A minibinder against a bacterial endonuclease

The binder covers a surface of a bacterial endonuclease made up of a helix, the neighbouring beta strand and the loop that follows it. The binder's second strand pairs with the target strand, while its helix and the loop after it lie across the target helix. All structures and effects described here are predictions from models, and none has been checked in the laboratory.

Target sequence: MKIAFDVDVIKHLPITQMVRQVSEWGYKYIEQSPHPRINPFYKHPKAGRDTMQEYKRALQNYGVEISSFIVVYRWSGPDEERRRAAVTNWKRMIEIAVDMGVQVINTELSGTPDEPEICEEMWYRSMEELLPIVEREGIRIEIQSHPLGFLRTER

Starting binder: MSYEAIITYEFANGTELIFRLLSDDDDDDDEAPKKFLKRAEKVAKRFEKRFPKLKIASIRIFRRRR

Here is the predicted structure of the unmutated complex.
């Protein structure tokens, strides 16, 4: 069992200081929640080569690993333009996860309960594009559907 | 009382995809967990039919309180 610290509460720190703080608290694992320099909510991932190298150096220096990313995108519609952008952002996040050696991505279903049939079909279209990549890279995805999500079993 | 269903799918290479579905709160209806399980199975089978490379490995139901 890996006990990971979710860094959301300290995301204001420079990345090296953030990793040092996690290590000083005695954690060996980070869950990387949405972060303005890495994987911001609803936006194209920000982590370029320099940011990823900064993070990798900090992890090595302080003996910390990233156990998972949290990724939140509007990949279930009902807006098709936002769904296509979300899939592009998902593909970039998978590349970042692979480069960072992270095999677990936690996410939410998103969408709206008001249009459940549309959102389920739009989510299926996103999965058609992503699942071949997920399978190839061996990425475990965990998806949470909140009580008011469109995969609710009581419609 | 509410329930959570955990649906685990696997690719042939062992990679997992996991859905965590939450039900709404129900009154003390003795049939609520059976009804939720049947609905979770329908969701799981709809997805598997669309994506037959993923096979349902398990469907588990847990009781929760909010």
């Amino acid at each position: 069992m890996k006990i990971a610290f979710d860094v959301d509460v300290i995301k204001h720190l420079p990345i090296t200081q953030m990793v040092r703080q996690v290590s000083e608290w005695g954690y060996k694992y980070i869950e990387q929640s949405p972060h303005p320099r890495i994987n911001p909510f609803y936006k194209h991932p920000k982590a370029g080569r320099d940011t990823m190298q900064e993070y990798k150096r900090a992890l090595q220096n302080y003996g910390v690993e990233i156990s998972s990313f949290i990724v939140v995108y509007r990949w279930s519609g009902p807006d098709e333009e936002r769904r296509r952008a979300a899939v592009t952002n998902w593909k970039r996040m998978i590349e970042i996860a692979v480069d960072m050696g992270v095999q677990v991505i936690n996410t939410e279903l998103s969408g709206t309960p008001d249009e459940p049939e549309i959102c389920e079909e739009m989510w299926y279209r996103s999965m058609e594009e992503l699942l071949p990549i997920v399978e190839r890279e061996g990425i475990r995805i965990e998806i949470q559907s909140h009580p008011l999500g469109f995969l609710r079993t009581e419609r | 009382m509410s329930y959570e269903a955990i649906i685990t799918y696997e690719f042939a290479n062992g990679t997992e995809l996991i859905f965590r579905l939450l039900s709404d709160d129900d009154d003390d209806d003795d049939e609520a967990p059976k009804k939720f399980l049947k609905r979770a199975e329908k969701v799981a089978k709809r997805f598997e039919k669309r994506f037959p490379k993923l096979k349902i490995a398990s469907i588990r139901i847990f009781r929760r309180r909010r």

The binder has 66 residues, so positions above 100 belong to the target. Each mutant is built on and compared with the reference, the best design so far, which is initially the starting binder.

The first mutant changes glutamate 16 to glycine, arginine 20 to lysine, leucine 22 to tyrosine and arginine 50 to lysine. Glu16 forms a salt bridge with Arg140, Arg20 with Glu142, and Arg50 with Glu121 and Glu128; Leu22 touches His146 and Pro147. These substitutions yield a far looser predicted binder. The strands still pair, but those salt bridges vanish, even where lysine keeps the charge, and their combined loss may be responsible.

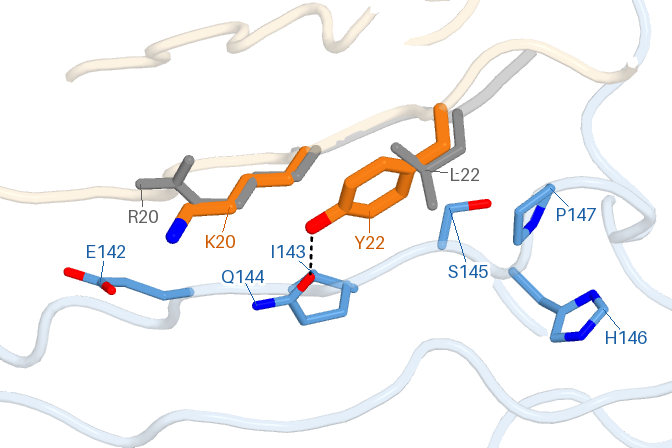
Arginine 20 to lysine and leucine 22 to tyrosine beside Glu142 through Pro147, with old side chains gray, new ones orange and target residues blue. These views use one predicted model apiece and draw its polar contacts as dashes; the text goes by what most predictions agree on, which may be fewer bonds.

The next mutant takes threonine 15, beside Gly138, to asparagine, glutamate 16 to tyrosine, leucine 22 to asparagine and phenylalanine 51 to asparagine. Phe51 rests against Tyr124, Met127, Glu128 and Leu131. It would seem that this leaves predicted affinity much lower. Asn15 and Asn22 add hydrogen bonds, but the Arg140 salt bridge goes and Asn51 reaches only Leu131. A small polar residue probably covers this largely hydrophobic helix face poorly.

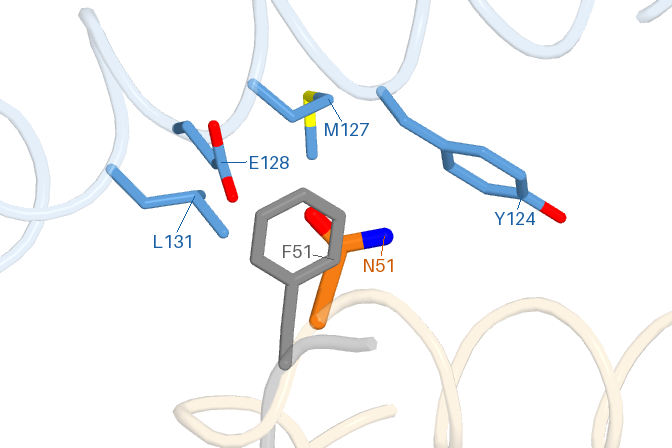
Phenylalanine 51 to asparagine beside Tyr124, Met127, Glu128 and Leu131.

Another combines glutamate 16 to tyrosine, isoleucine 18 to arginine, phenylalanine 51 to tyrosine and arginine 66 to leucine. Ile18 lies against Arg140 and Glu142, while Arg66 has no lasting contact. The changes sharply decrease computed affinity. No reliable placement emerges, so contacts cannot explain this, although Arg18 would put a positive charge near Arg140.

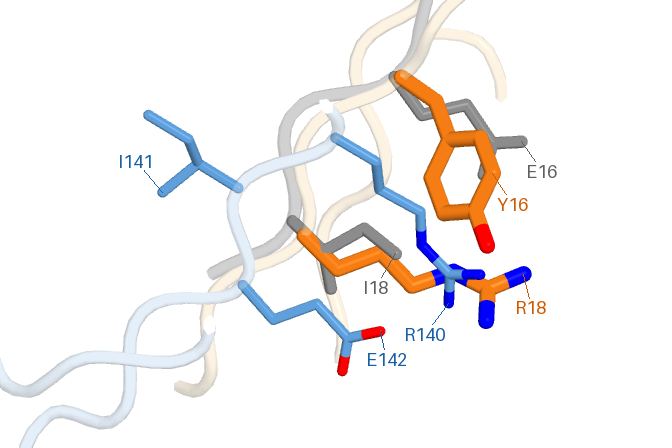
Isoleucine 18 to arginine and glutamate 16 to tyrosine, overlaid on the reference pose near Arg140, Ile141 and Glu142.

Phenylalanine 11 to lysine comes with phenylalanine 47 to methionine. Phe11 touches Leu131 and Glu135, and Phe47 sits against Trp123, Tyr124 and Met127. The modelled interface is much less stable. Lys11 gains a salt bridge with Glu135, but Met47 retains only Trp123, suggesting that the charge pair cannot replace the lost aromatic packing.

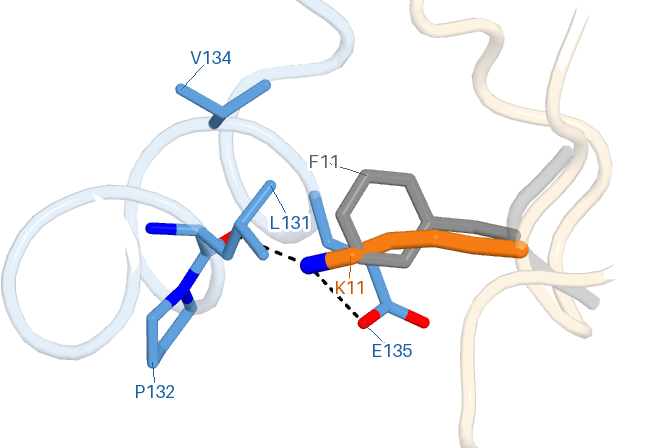
Phenylalanine 11 to lysine beside Leu131, Pro132, Val134 and Glu135.

Leucine 17 to isoleucine, arginine 20 to asparagine, lysine 42 to isoleucine and valine 43 to isoleucine come next. Leu17 touches Met127 and Ile141, Arg20 pairs with Glu142, Lys42 has no regular partner, and Val43 grazes Leu151 and Thr153. Versus the reference, this mutant is predicted to be the stronger binder, and all four substitutions carry forward. Ile17 meets Leu131 and Ile141, and Asn20 trades the salt bridge for a hydrogen bond to Gln144. Ile42 reaches Thr153, and Ile43 settles against Leu151 and Thr153. Fuller packing on the target loop may help, though no substitution is isolated.

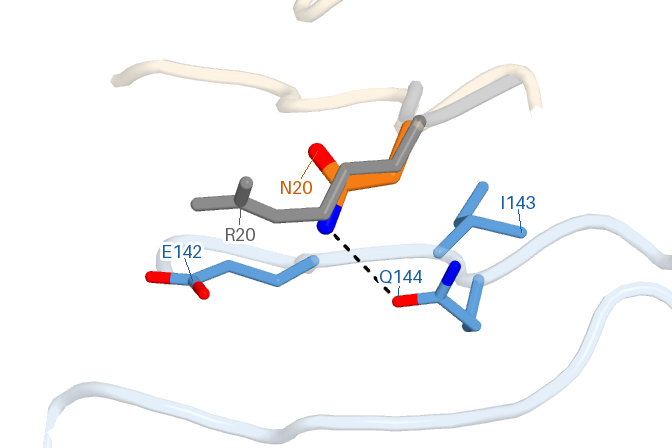
Arginine 20 to asparagine beside Glu142, Ile143 and Gln144.

On this new reference, leucine 22 goes to methionine and aspartate 24 to leucine; both original residues touch Pro147. The target is expected to be bound about as well as before, so the reference stays. Met22 reproduces the leucine's contacts, including a backbone hydrogen bond to Ser145, and Leu24 adds Leu148 without evident benefit.

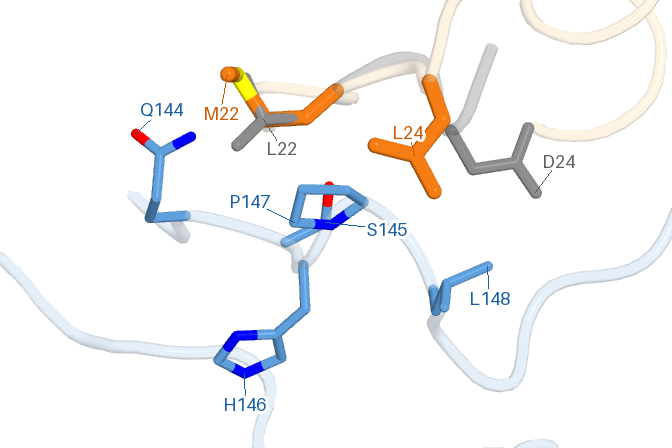
Leucine 22 to methionine and aspartate 24 to leucine beside Gln144 through Leu148.

The following mutant changes leucine 21 to tyrosine, leucine 22 to tyrosine, aspartate 24 to asparagine and isoleucine 43 to alanine. Leu21 only brushes Ser145, while the others contact the loop at Pro147, Leu151 and Thr153. This yields a looser predicted binder. Tyr22 hydrogen-bonds to Gln144 instead of Ser145, Ala43 loses touch with the target, and Arg46 loses a hydrogen bond to the Arg152 backbone. The hold on the loop probably suffers.

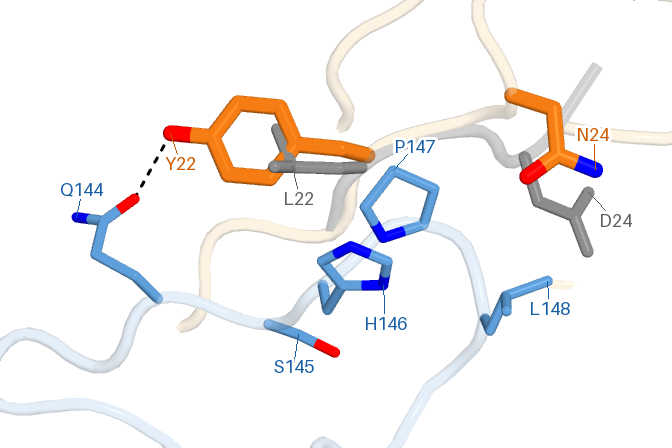
Leucine 22 to tyrosine and aspartate 24 to asparagine beside Gln144 through Leu148.

Leucine 22 to lysine and isoleucine 43 to asparagine replace the side chains facing Pro147 and the Leu151–Thr153 patch, respectively. Predicted affinity appears to end up lower. Lys22 bonds to Gln144 but leaves Pro147, Asn43 keeps only Leu151, and the Arg46 bond to Arg152 goes again. Nonpolar side chains seem to suit these sites better.

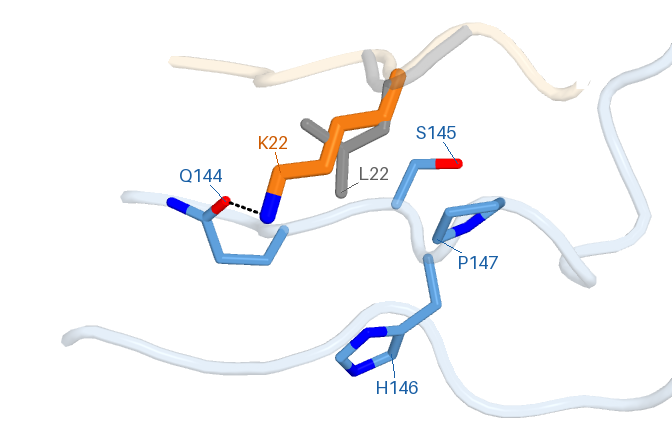
Leucine 22 to lysine beside Gln144, Ser145, His146 and Pro147.

Asparagine 20 to glutamine accompanies aspartate 24 to phenylalanine, phenylalanine 51 to tyrosine and lysine 53 to tyrosine. Asn20 bonds to Ile143, Gln144 and Ser145, Asp24 touches Pro147, Phe51 covers the target helix, and Lys53 pairs with Glu135. The changes greatly decrease computed affinity. The binder sits differently, with none of the new residues in lasting contact, so the cause cannot be singled out.

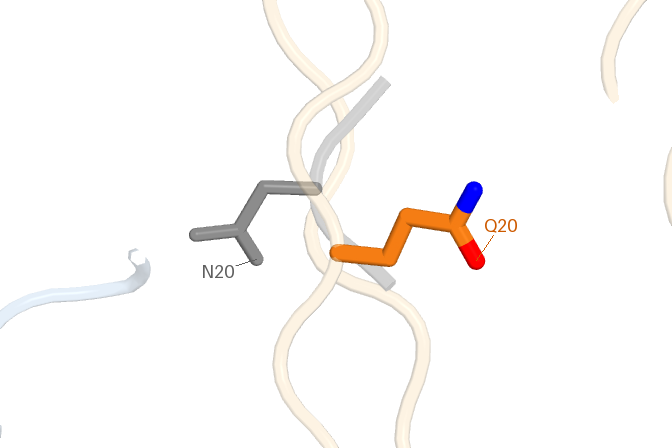
Asparagine 20 to glutamine, with the reference overlaid on the mutant's pose.

Threonine 15 to lysine, phenylalanine 19 to glutamine, asparagine 20 to proline and serine 23 to methionine follow. Thr15 touches Gly138, Ser23 skims Pro147, and Phe19, next to the strand-pairing Asn20, nestles among Leu109, Trp123, Ile143, Ser145 and Leu151. The modelled interface becomes far less stable. The binder relocates, and all these positions lose contact. Plausibly, glutamine suits the hydrophobic pocket poorly, and proline lacks the backbone NH needed for pairing.

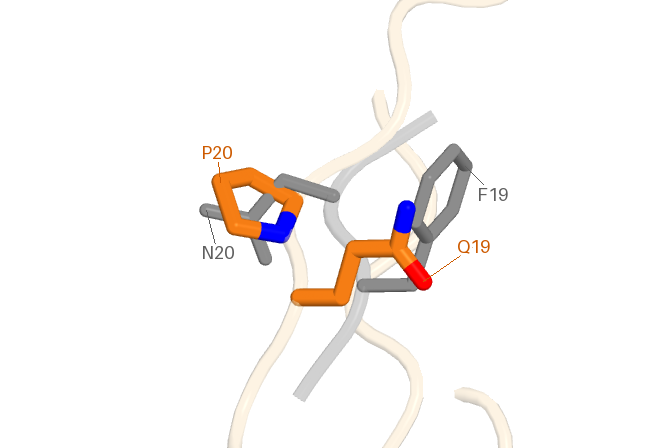
Phenylalanine 19 to glutamine and asparagine 20 to proline, with the reference overlaid on the mutant's pose.

Phenylalanine 47 to lysine and leucine 54 to methionine alter residues lying against the target helix, Phe47 around Trp123 and Leu54 at Leu131. This mutant is predicted to be much the weaker binder. The binder slides: Lys47 pairs with Glu120, Met54 moves to Trp123 and Tyr124, and Ile17 loses its partners. The hydrophobic patch probably accommodates a charge badly.

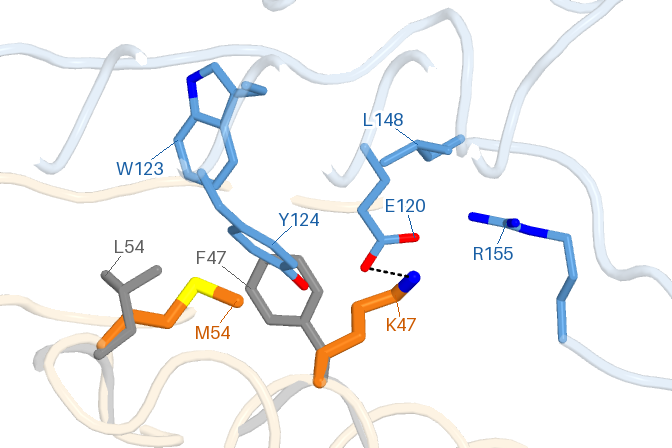
Phenylalanine 47 to lysine and leucine 54 to methionine near Glu120, Trp123 and Tyr124, with the reference overlaid on the mutant's pose.

Isoleucine 18, against Arg140 and Glu142, changes to leucine, and arginine 46, bonded to Glu120 and Arg152, changes to tyrosine. The target is expected to be bound less well. Leu18 keeps the same contacts, but Tyr46 turns to Arg155, and Phe19 loses Leu109, Ser145 and Leu151. The missing salt bridge and looser pocket are likely contributors.

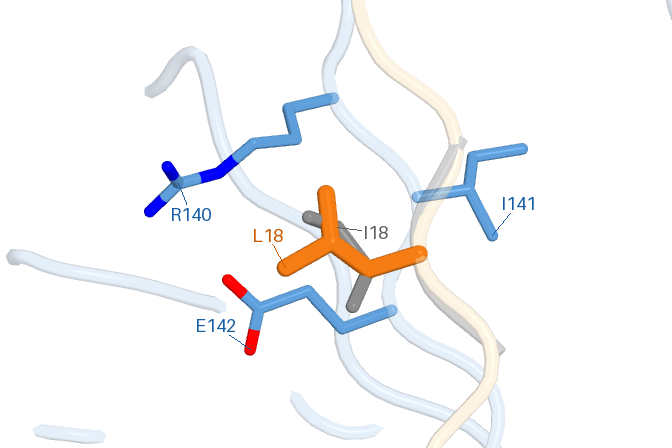
Isoleucine 18 to leucine beside Arg140, Ile141 and Glu142.

Leucine 22 to proline is paired with glutamate 41 to glutamine. Leu22 contacts Ser145 and Pro147, whereas Glu41 has no target partner. These substitutions yield a tighter predicted binder, which becomes the reference. Pro22 gives up the backbone hydrogen bond but fits against Ser145, His146 and Pro147, while Asp24 bonds to the Leu148 backbone and Arg39 to Thr153. A rigid ring may suit the end of the strand pairing, though Gln41, still without contacts, could help indirectly.

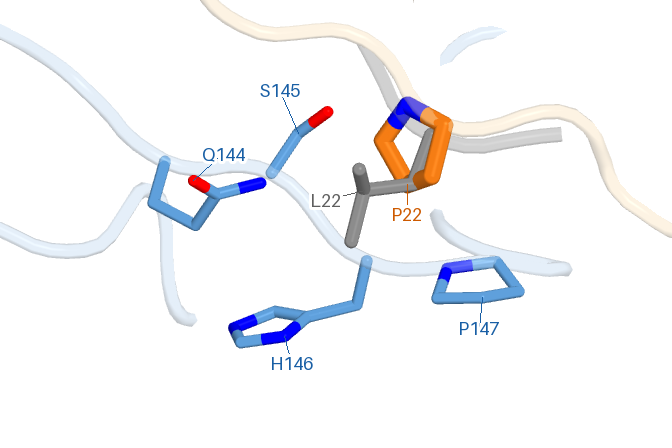
Leucine 22 to proline beside Gln144, Ser145, His146 and Pro147.

Proline 22 to aspartate and phenylalanine 51 to methionine then alter the contacts with Ser145 through Pro147 and with the target helix. Predicted affinity seems to be left lower. Asp22 bonds only to Gln144, Asp24 loses Leu148, and Met51 exchanges Glu128 for Trp123. Reduced loop coverage may matter, as may the missing aromatic ring.

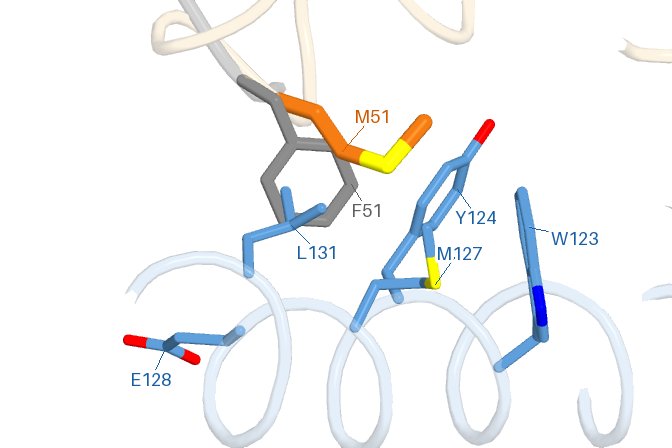
Proline 22 to aspartate's partner substitution, phenylalanine 51 to methionine, beside Trp123, Tyr124, Met127, Glu128 and Leu131.

Phenylalanine 51 to methionine also appears with asparagine 13 to alanine, isoleucine 18 to alanine and isoleucine 43 to proline. Asn13 bonds to the Glu135 backbone, and the isoleucines touch the target strand and loop. The changes strongly decrease computed affinity. Ala13 loses its bond, Ala18 keeps only backbone pairing, Pro43 loses Thr153, and Met51 misses Glu128 and Leu131. These losses probably add up, and proline may distort the binder's helix.

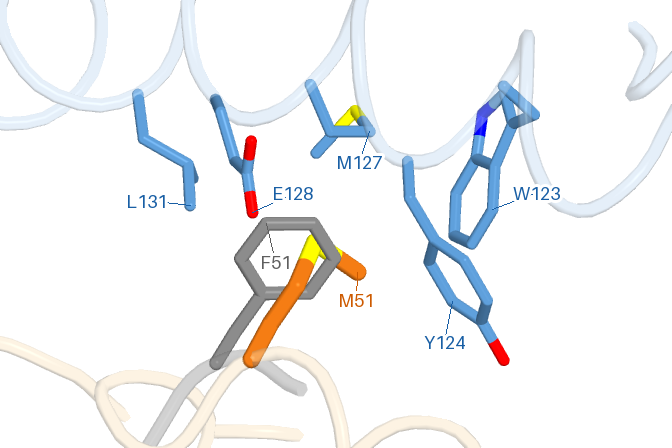
Phenylalanine 51 to methionine beside Trp123, Tyr124, Met127, Glu128 and Leu131.

Isoleucine 17 to valine and leucine 54 to proline change two residues touching Leu131, with Ile17 also meeting Ile141. The modelled interface is about as stable as before, and the reference stays. Val17 makes only light contacts, but Pro54 keeps Leu131, and Phe11 and Phe47 gain Val134 and Leu131 respectively, perhaps compensating.

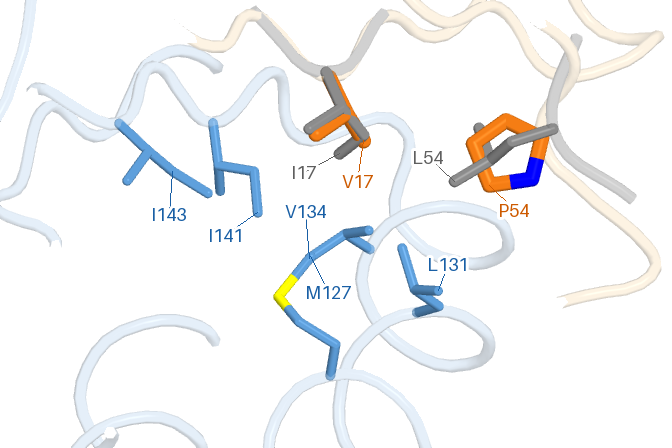
Isoleucine 17 to valine and leucine 54 to proline near Met127, Leu131, Val134, Ile141 and Ile143.

The best design overall carries Ile17, Asn20, Pro22, Gln41, Ile42 and Ile43. It is predicted to bind better than the start, with a confidently modelled interface.

Final binder: MSYEAIITYEFANGTEIIFNLPSDDDDDDDEAPKKFLKRAQIIAKRFEKRFPKLKIASIRIFRRRR

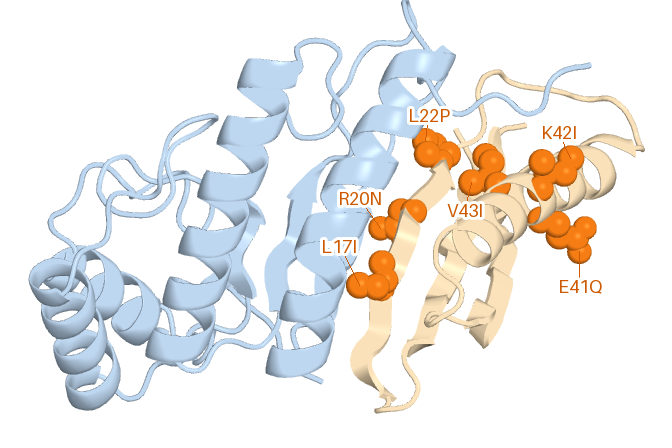
The final complex, with the target pale blue, the binder pale orange and side chains that differ from the start as orange spheres.

Since substitutions come in groups, preferences at single positions are inferences. The predictions favor a binder whose positions 18 and 20 pair with the target backbone at Ile141, Ile143 and Ser145, with Phe19 in the adjoining pocket and an aliphatic residue at 17. They favor phenylalanines at 11, 47 and 51 over the target helix, and Glu16, Arg46, Arg50 and Lys53 opposite complementary charges. The target loop suits Asn20, a nonpolar residue at 22, with proline in the best design, and isoleucines at 42 and 43. The predictions argue against polar or charged replacements at the hydrophobic sites, smaller side chains at 18 and 43, and proline within the paired strand or the binder's helix. New hydrogen bonds and salt bridges do not appear to repay lost packing.